# A Nanobody Against Pseudomonas Inosine-5'-Monophosphate Dehydrogenase

The target, inosine-5'-monophosphate dehydrogenase from Pseudomonas: MLKSVQVRDYMTHHQVTFRPETDLFLAIGRLLEHRLSGAPVVDAQGHLLGMLSESDCLRGILSGAYYDAVGGVVGACMQAQLDSVSPDEDVVDVCQRLLREQREALPVVERGVLVGVLSRRDALRAIKAFAQHDASRLA

The starting nanobody, numbered sequentially along its chain: QVQLQESGGGLVQAGGSLRLSCAASGNTSSLNNMGWYRQAPGKEREFVAAILYDGRAFYADSVKGRFTISRDNAKNTVYLQMNSLKPEDTAVYYCASVNNGYWGQGTQVTVSS

All structures and binding changes described here are computed, not measured.

## F58->V

When F58->V is introduced in the binder's CDR2, the complex is predicted to be weaker. In the starting template, the phenyl ring rests against P20 and E21 in a target loop. The mutant has no reliable pose, but valine may be too short to cover that surface.

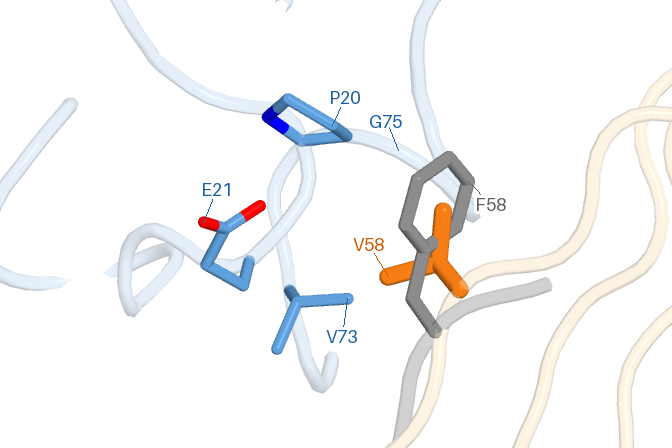
F58->V near target P20, E21, V73 and G75, with the old side chain gray, the new one orange and target residues blue. The close-ups each come from a single predicted structure, whose polar contacts are dashed; the text goes by what most predictions agree on, which may be fewer bonds.

## L52->H/R56->S

Against the target, the L52->H/R56->S form is predicted to perform far worse than the template. In CDR2, L52 lies against target M78 and A80, and R56 against target L49. Both replacements offer less greasy surface to these nonpolar partners, but the mutant cannot be placed with confidence, and their separate effects are unknown.

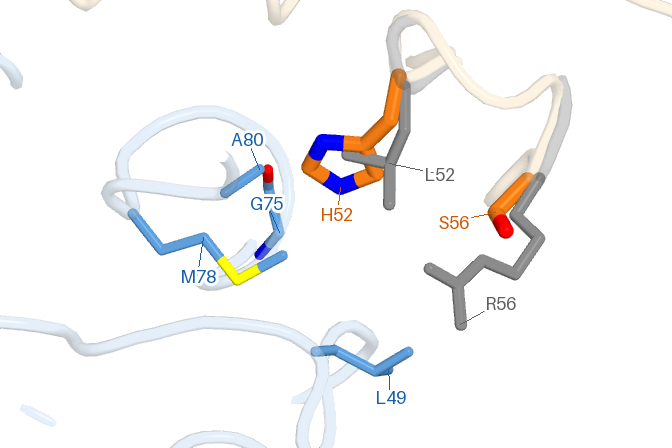
L52->H/R56->S laid onto the template's pose, near target L49, M78 and A80.

## N32->R/N33->L

Where N32->R/N33->L is made in CDR1, predicted affinity falls steeply. N32 only grazes target A80 and Q81, whereas N33 hydrogen-bonds to the backbone of target G75 and M78 and rests on A76. A leucine side chain cannot make such bonds. That is a plausible cause, although the arginine may contribute and no dependable pose emerges.

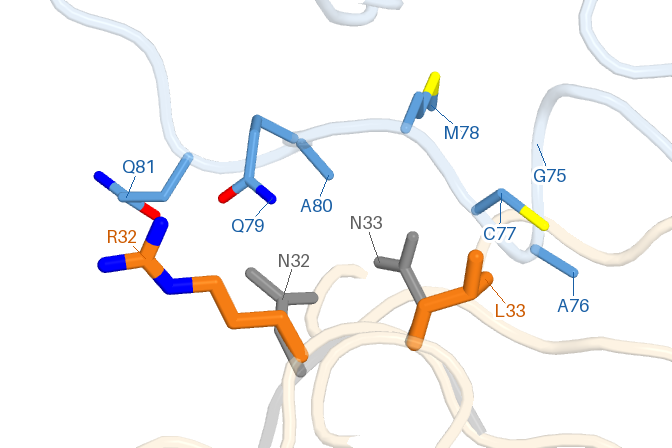
N32->R/N33->L laid onto the template's pose, near target G75, A76, M78, A80 and Q81.

## F58->Y

With F58->Y, the modelled complex is much weaker. Tyrosine keeps the ring that meets target P20 and E21 and adds only a hydroxyl, yet the binder's placement becomes uncertain. The site may lack room or a bonding partner for a polar tip.

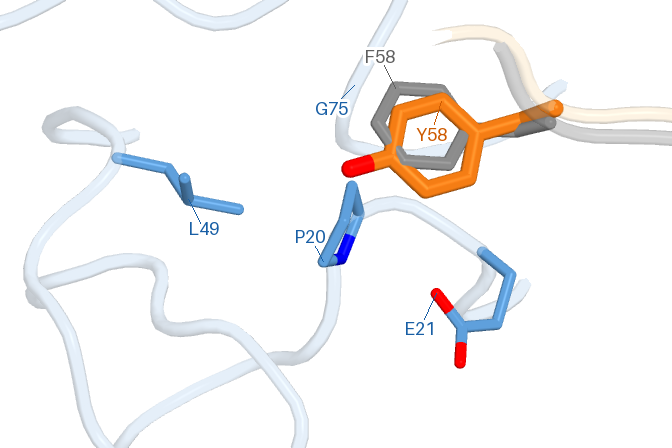
F58->Y near target P20, E21, L49 and G75.

## N99->R

The N99->R form is predicted to perform far better than the template. In CDR3, N99 touches target C77 and hydrogen-bonds to the backbone of M78. Arginine forms a salt bridge with D56 on a target helix, bonds to the backbone of C77 and lies along M78 and Q79. Binder F58 also gains contact with target G75.

The new charge pair apparently outweighs any repulsion from the target's nearby R59. This mutant becomes the template.

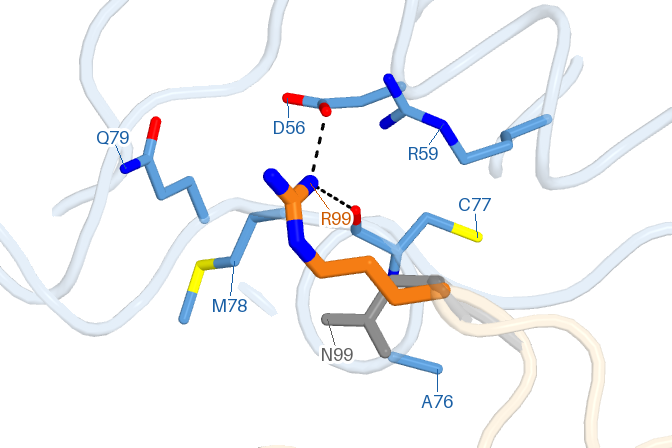
N99->R near target D56, R59, C77, M78 and Q79.

## F58->M

Where F58->M is made, the binder's computed affinity slips. Methionine meets the same target residues as phenylalanine, P20, E21 and G75, but a backbone hydrogen bond between framework R45 and target D68 disappears. A flexible chain may seat the binder less firmly than a flat, rigid ring.

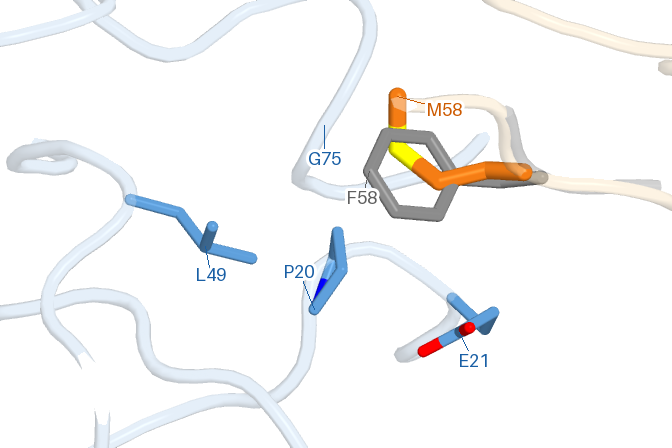
F58->M near target P20, E21 and G75.

## N33->Q/D54->N

When N33->Q/D54->N is introduced, the predicted complex is tighter. Like asparagine, Q33 bonds to the backbone of target G75 and M78 and rests on A76. Position 54 in CDR2 has no lasting target contact before or after.

These contacts do not explain the gain. The longer amide might improve bond geometry, or removing a negative charge might help at a distance, so neither mutation can take the credit. Both enter the template.

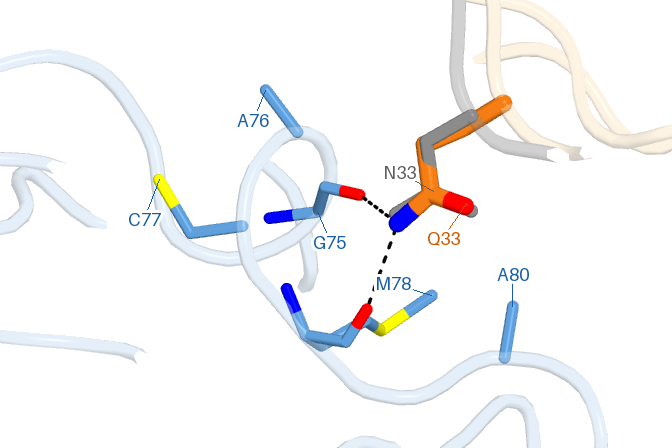
N33->Q, from the N33->Q/D54->N mutant, near target G75, A76 and M78.

## R99->N

Against the target, the R99->N form does far worse than the template in the prediction. Asparagine keeps a bond to the backbone of target M78 but gives up the D56 salt bridge, the bond to C77 and the packing along C77 to Q79. This reversal supports the value of a long, positive side chain here.

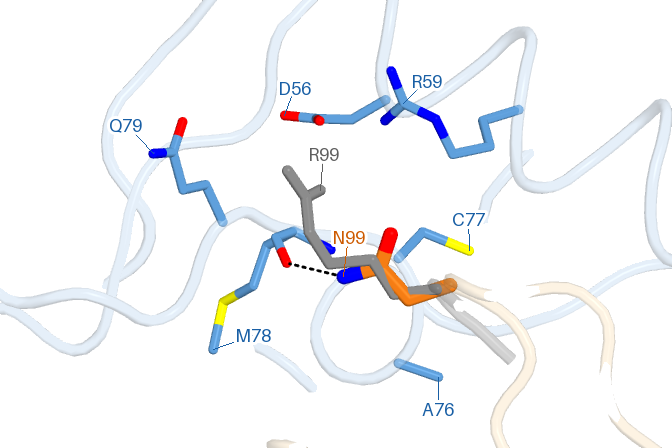
R99->N near target D56, R59, C77, M78 and Q79.

## R56->Y

Where R56->Y is made, predicted affinity climbs. In the current template, binder R56 forms a salt bridge with target D43 and leans on L49, both in strands. Tyrosine gives up the charge pair and packs against both residues.

A salt bridge can be worth little when water competes for its charges, and a broad ring plausibly covers this patch better. Y56 is carried forward.

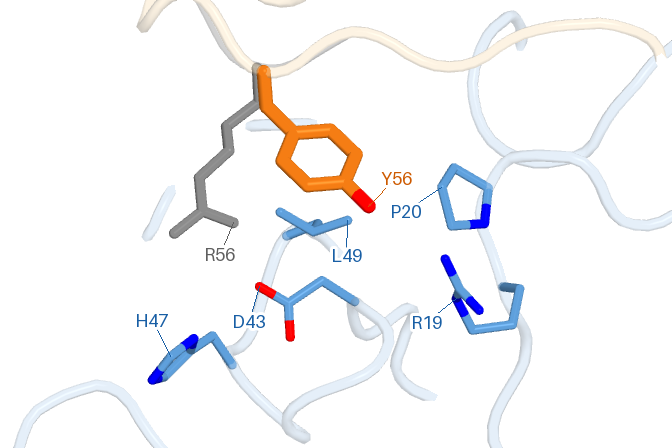
R56->Y near target D43 and L49.

## Q33->M

Introducing Q33->M gives a much weaker modelled complex. In this template, the glutamine bonds to the backbone of target G75, A76 and M78. Methionine is similar in length and touches G75 and A76, but makes none of these bonds. Binder L52 gains contact with target A80, yet extra packing seems a poor exchange for satisfying the target's polar backbone.

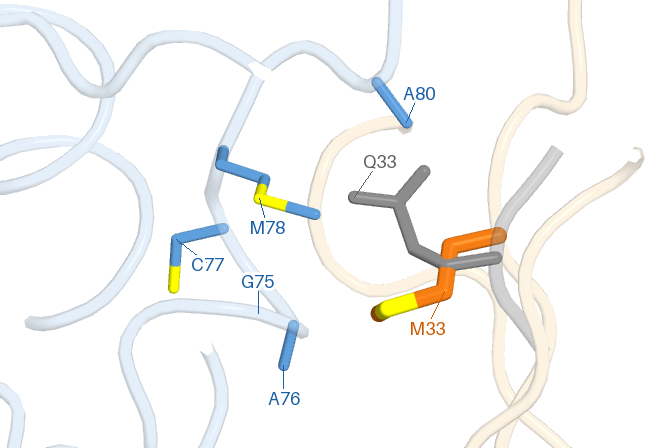
Q33->M near target G75, A76, M78 and A80.

## Q33->L/V98->S

The Q33->L/V98->S form is expected to perform far worse than the template. Leucine replaces the glutamine's hydrogen bonds with packing against target V70, G75 and A76, while CDR3 position 98 touches A76 as either valine or serine. The binder also adopts a different pose, so the new contacts need not reflect a better local fit. This mutant alone cannot separate the two mutations.

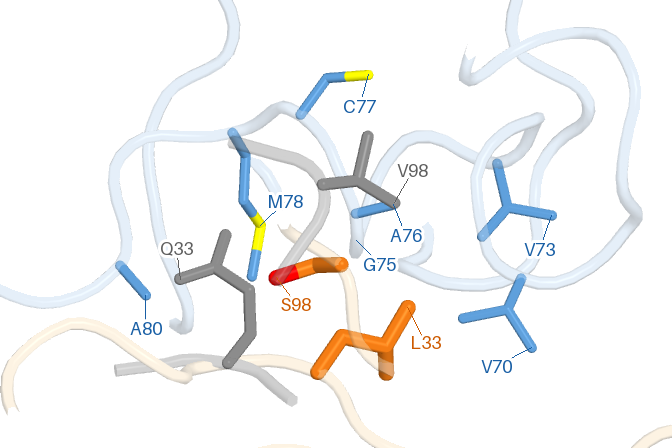
Q33->L/V98->S near target V70, G75, A76 and M78.

## Q33->L

Where Q33->L is made alone, computed affinity again drops sharply, so the serine is not needed for a large loss. Leucine retains only the packing on target A76. Binder R99 also loses its backbone-to-backbone bond with A76 and its packing on C77. The amide at 33 therefore appears to help hold CDR3 against the same stretch of target.

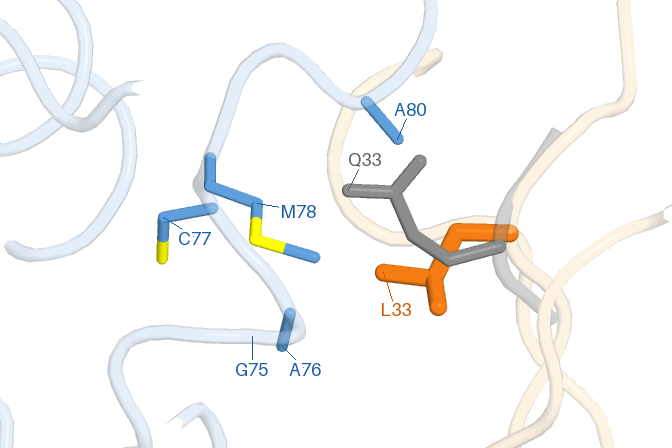
Q33->L near target G75, A76, C77 and M78.

## F58->R

When F58->R is introduced, the complex is predicted to be far weaker. The ring on target P20, E21 and G75 gives way to a flexible, charged chain, and no trustworthy pose is found. Although E21 might seem an inviting partner for arginine, the results at 58 together suggest a preference for a flat, wholly nonpolar side chain.

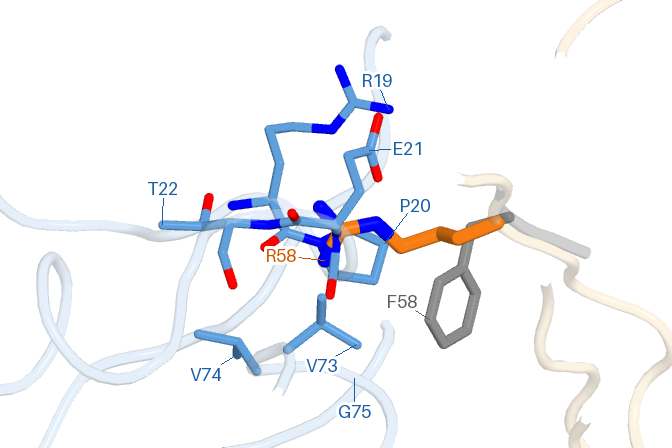
F58->R laid onto the template's pose, near target P20, E21 and G75.

## L52->K

Against the target, the L52->K form is predicted to fare far worse than the template. Here the leucine nestles against target L49 and M78. The mutant's pose is unresolved, but lysine would bring a charge to this hydrophobic patch, probably at the cost of shedding water.

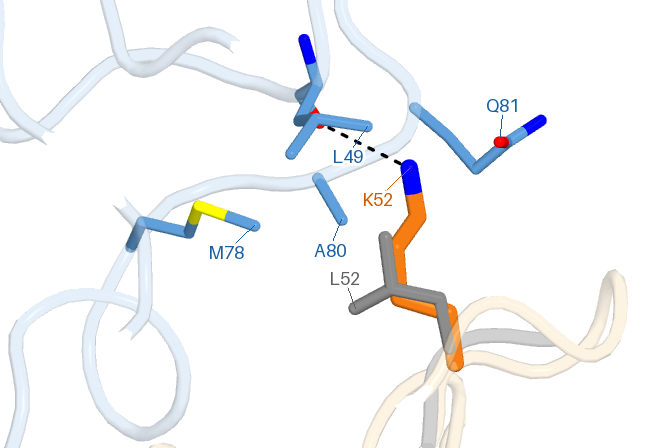
L52->K near target L49, M78 and A80.

## R99->K

Where R99->K is made, predicted affinity is essentially preserved. Lysine keeps the salt bridge to target D56, the proximity to R59, the backbone bond with A76 and the packing on M78 and Q79. It loses the bonds to the C77 and M78 backbone and the packing on C77, which suggests that charge and reach matter more than those contacts. The template retains arginine.

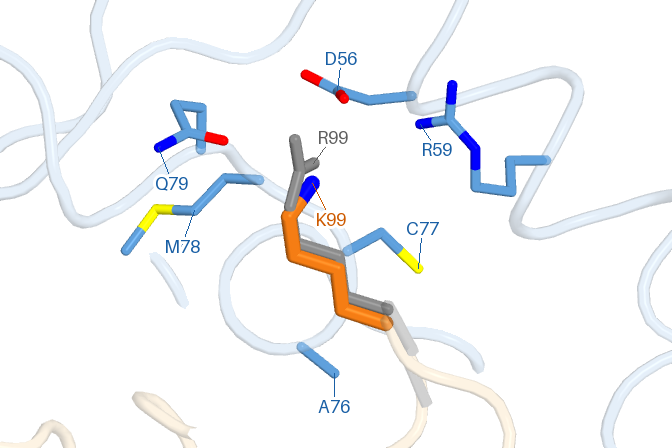
R99->K near target D56, R59, A76, C77, M78 and Q79.

## The resulting design

The best design carries N33->Q/D54->N/R56->Y/N99->R. It is predicted to bind far better than the starting nanobody, with a confidently modelled interface.

Its sequence: QVQLQESGGGLVQAGGSLRLSCAASGNTSSLNQMGWYRQAPGKEREFVAAILYNGYAFYADSVKGRFTISRDNAKNTVYLQMNSLKPEDTAVYYCASVRNGYWGQGTQVTVSS

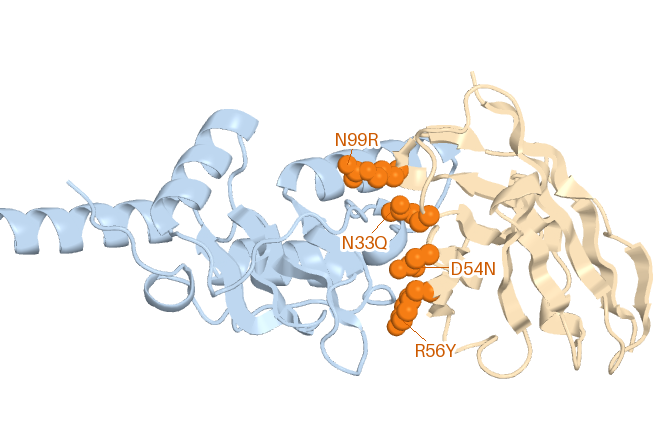
The final complex, with the target pale blue, the binder pale orange and the side chains changed by N33->Q/D54->N/R56->Y/N99->R as orange spheres.

## What the target asks of a binder

The predictions favor polar recognition of the target's backbone from G75 to M78. Binder position 33 does best with an amide, with glutamine favored only as tested alongside N54. Position 99 calls for a long cation, arginine or lysine, that reaches target D56.

Beside these anchors, the predictions favor close packing in CDR2: leucine at 52 against target L49 and M78, tyrosine at 56 over D43 and L49, and phenylalanine at 58 on P20, E21 and G75. Framework Q39, R45, F47 and W103 extend the modelled interface across target Y67, D68, A69 and V73, though their preferences are untested.

The changes to avoid, on these predictions, are a hydrophobic residue at 33, a short neutral one at 99, a positive charge at 52, and a smaller, more flexible or more polar replacement for the phenyl ring at 58.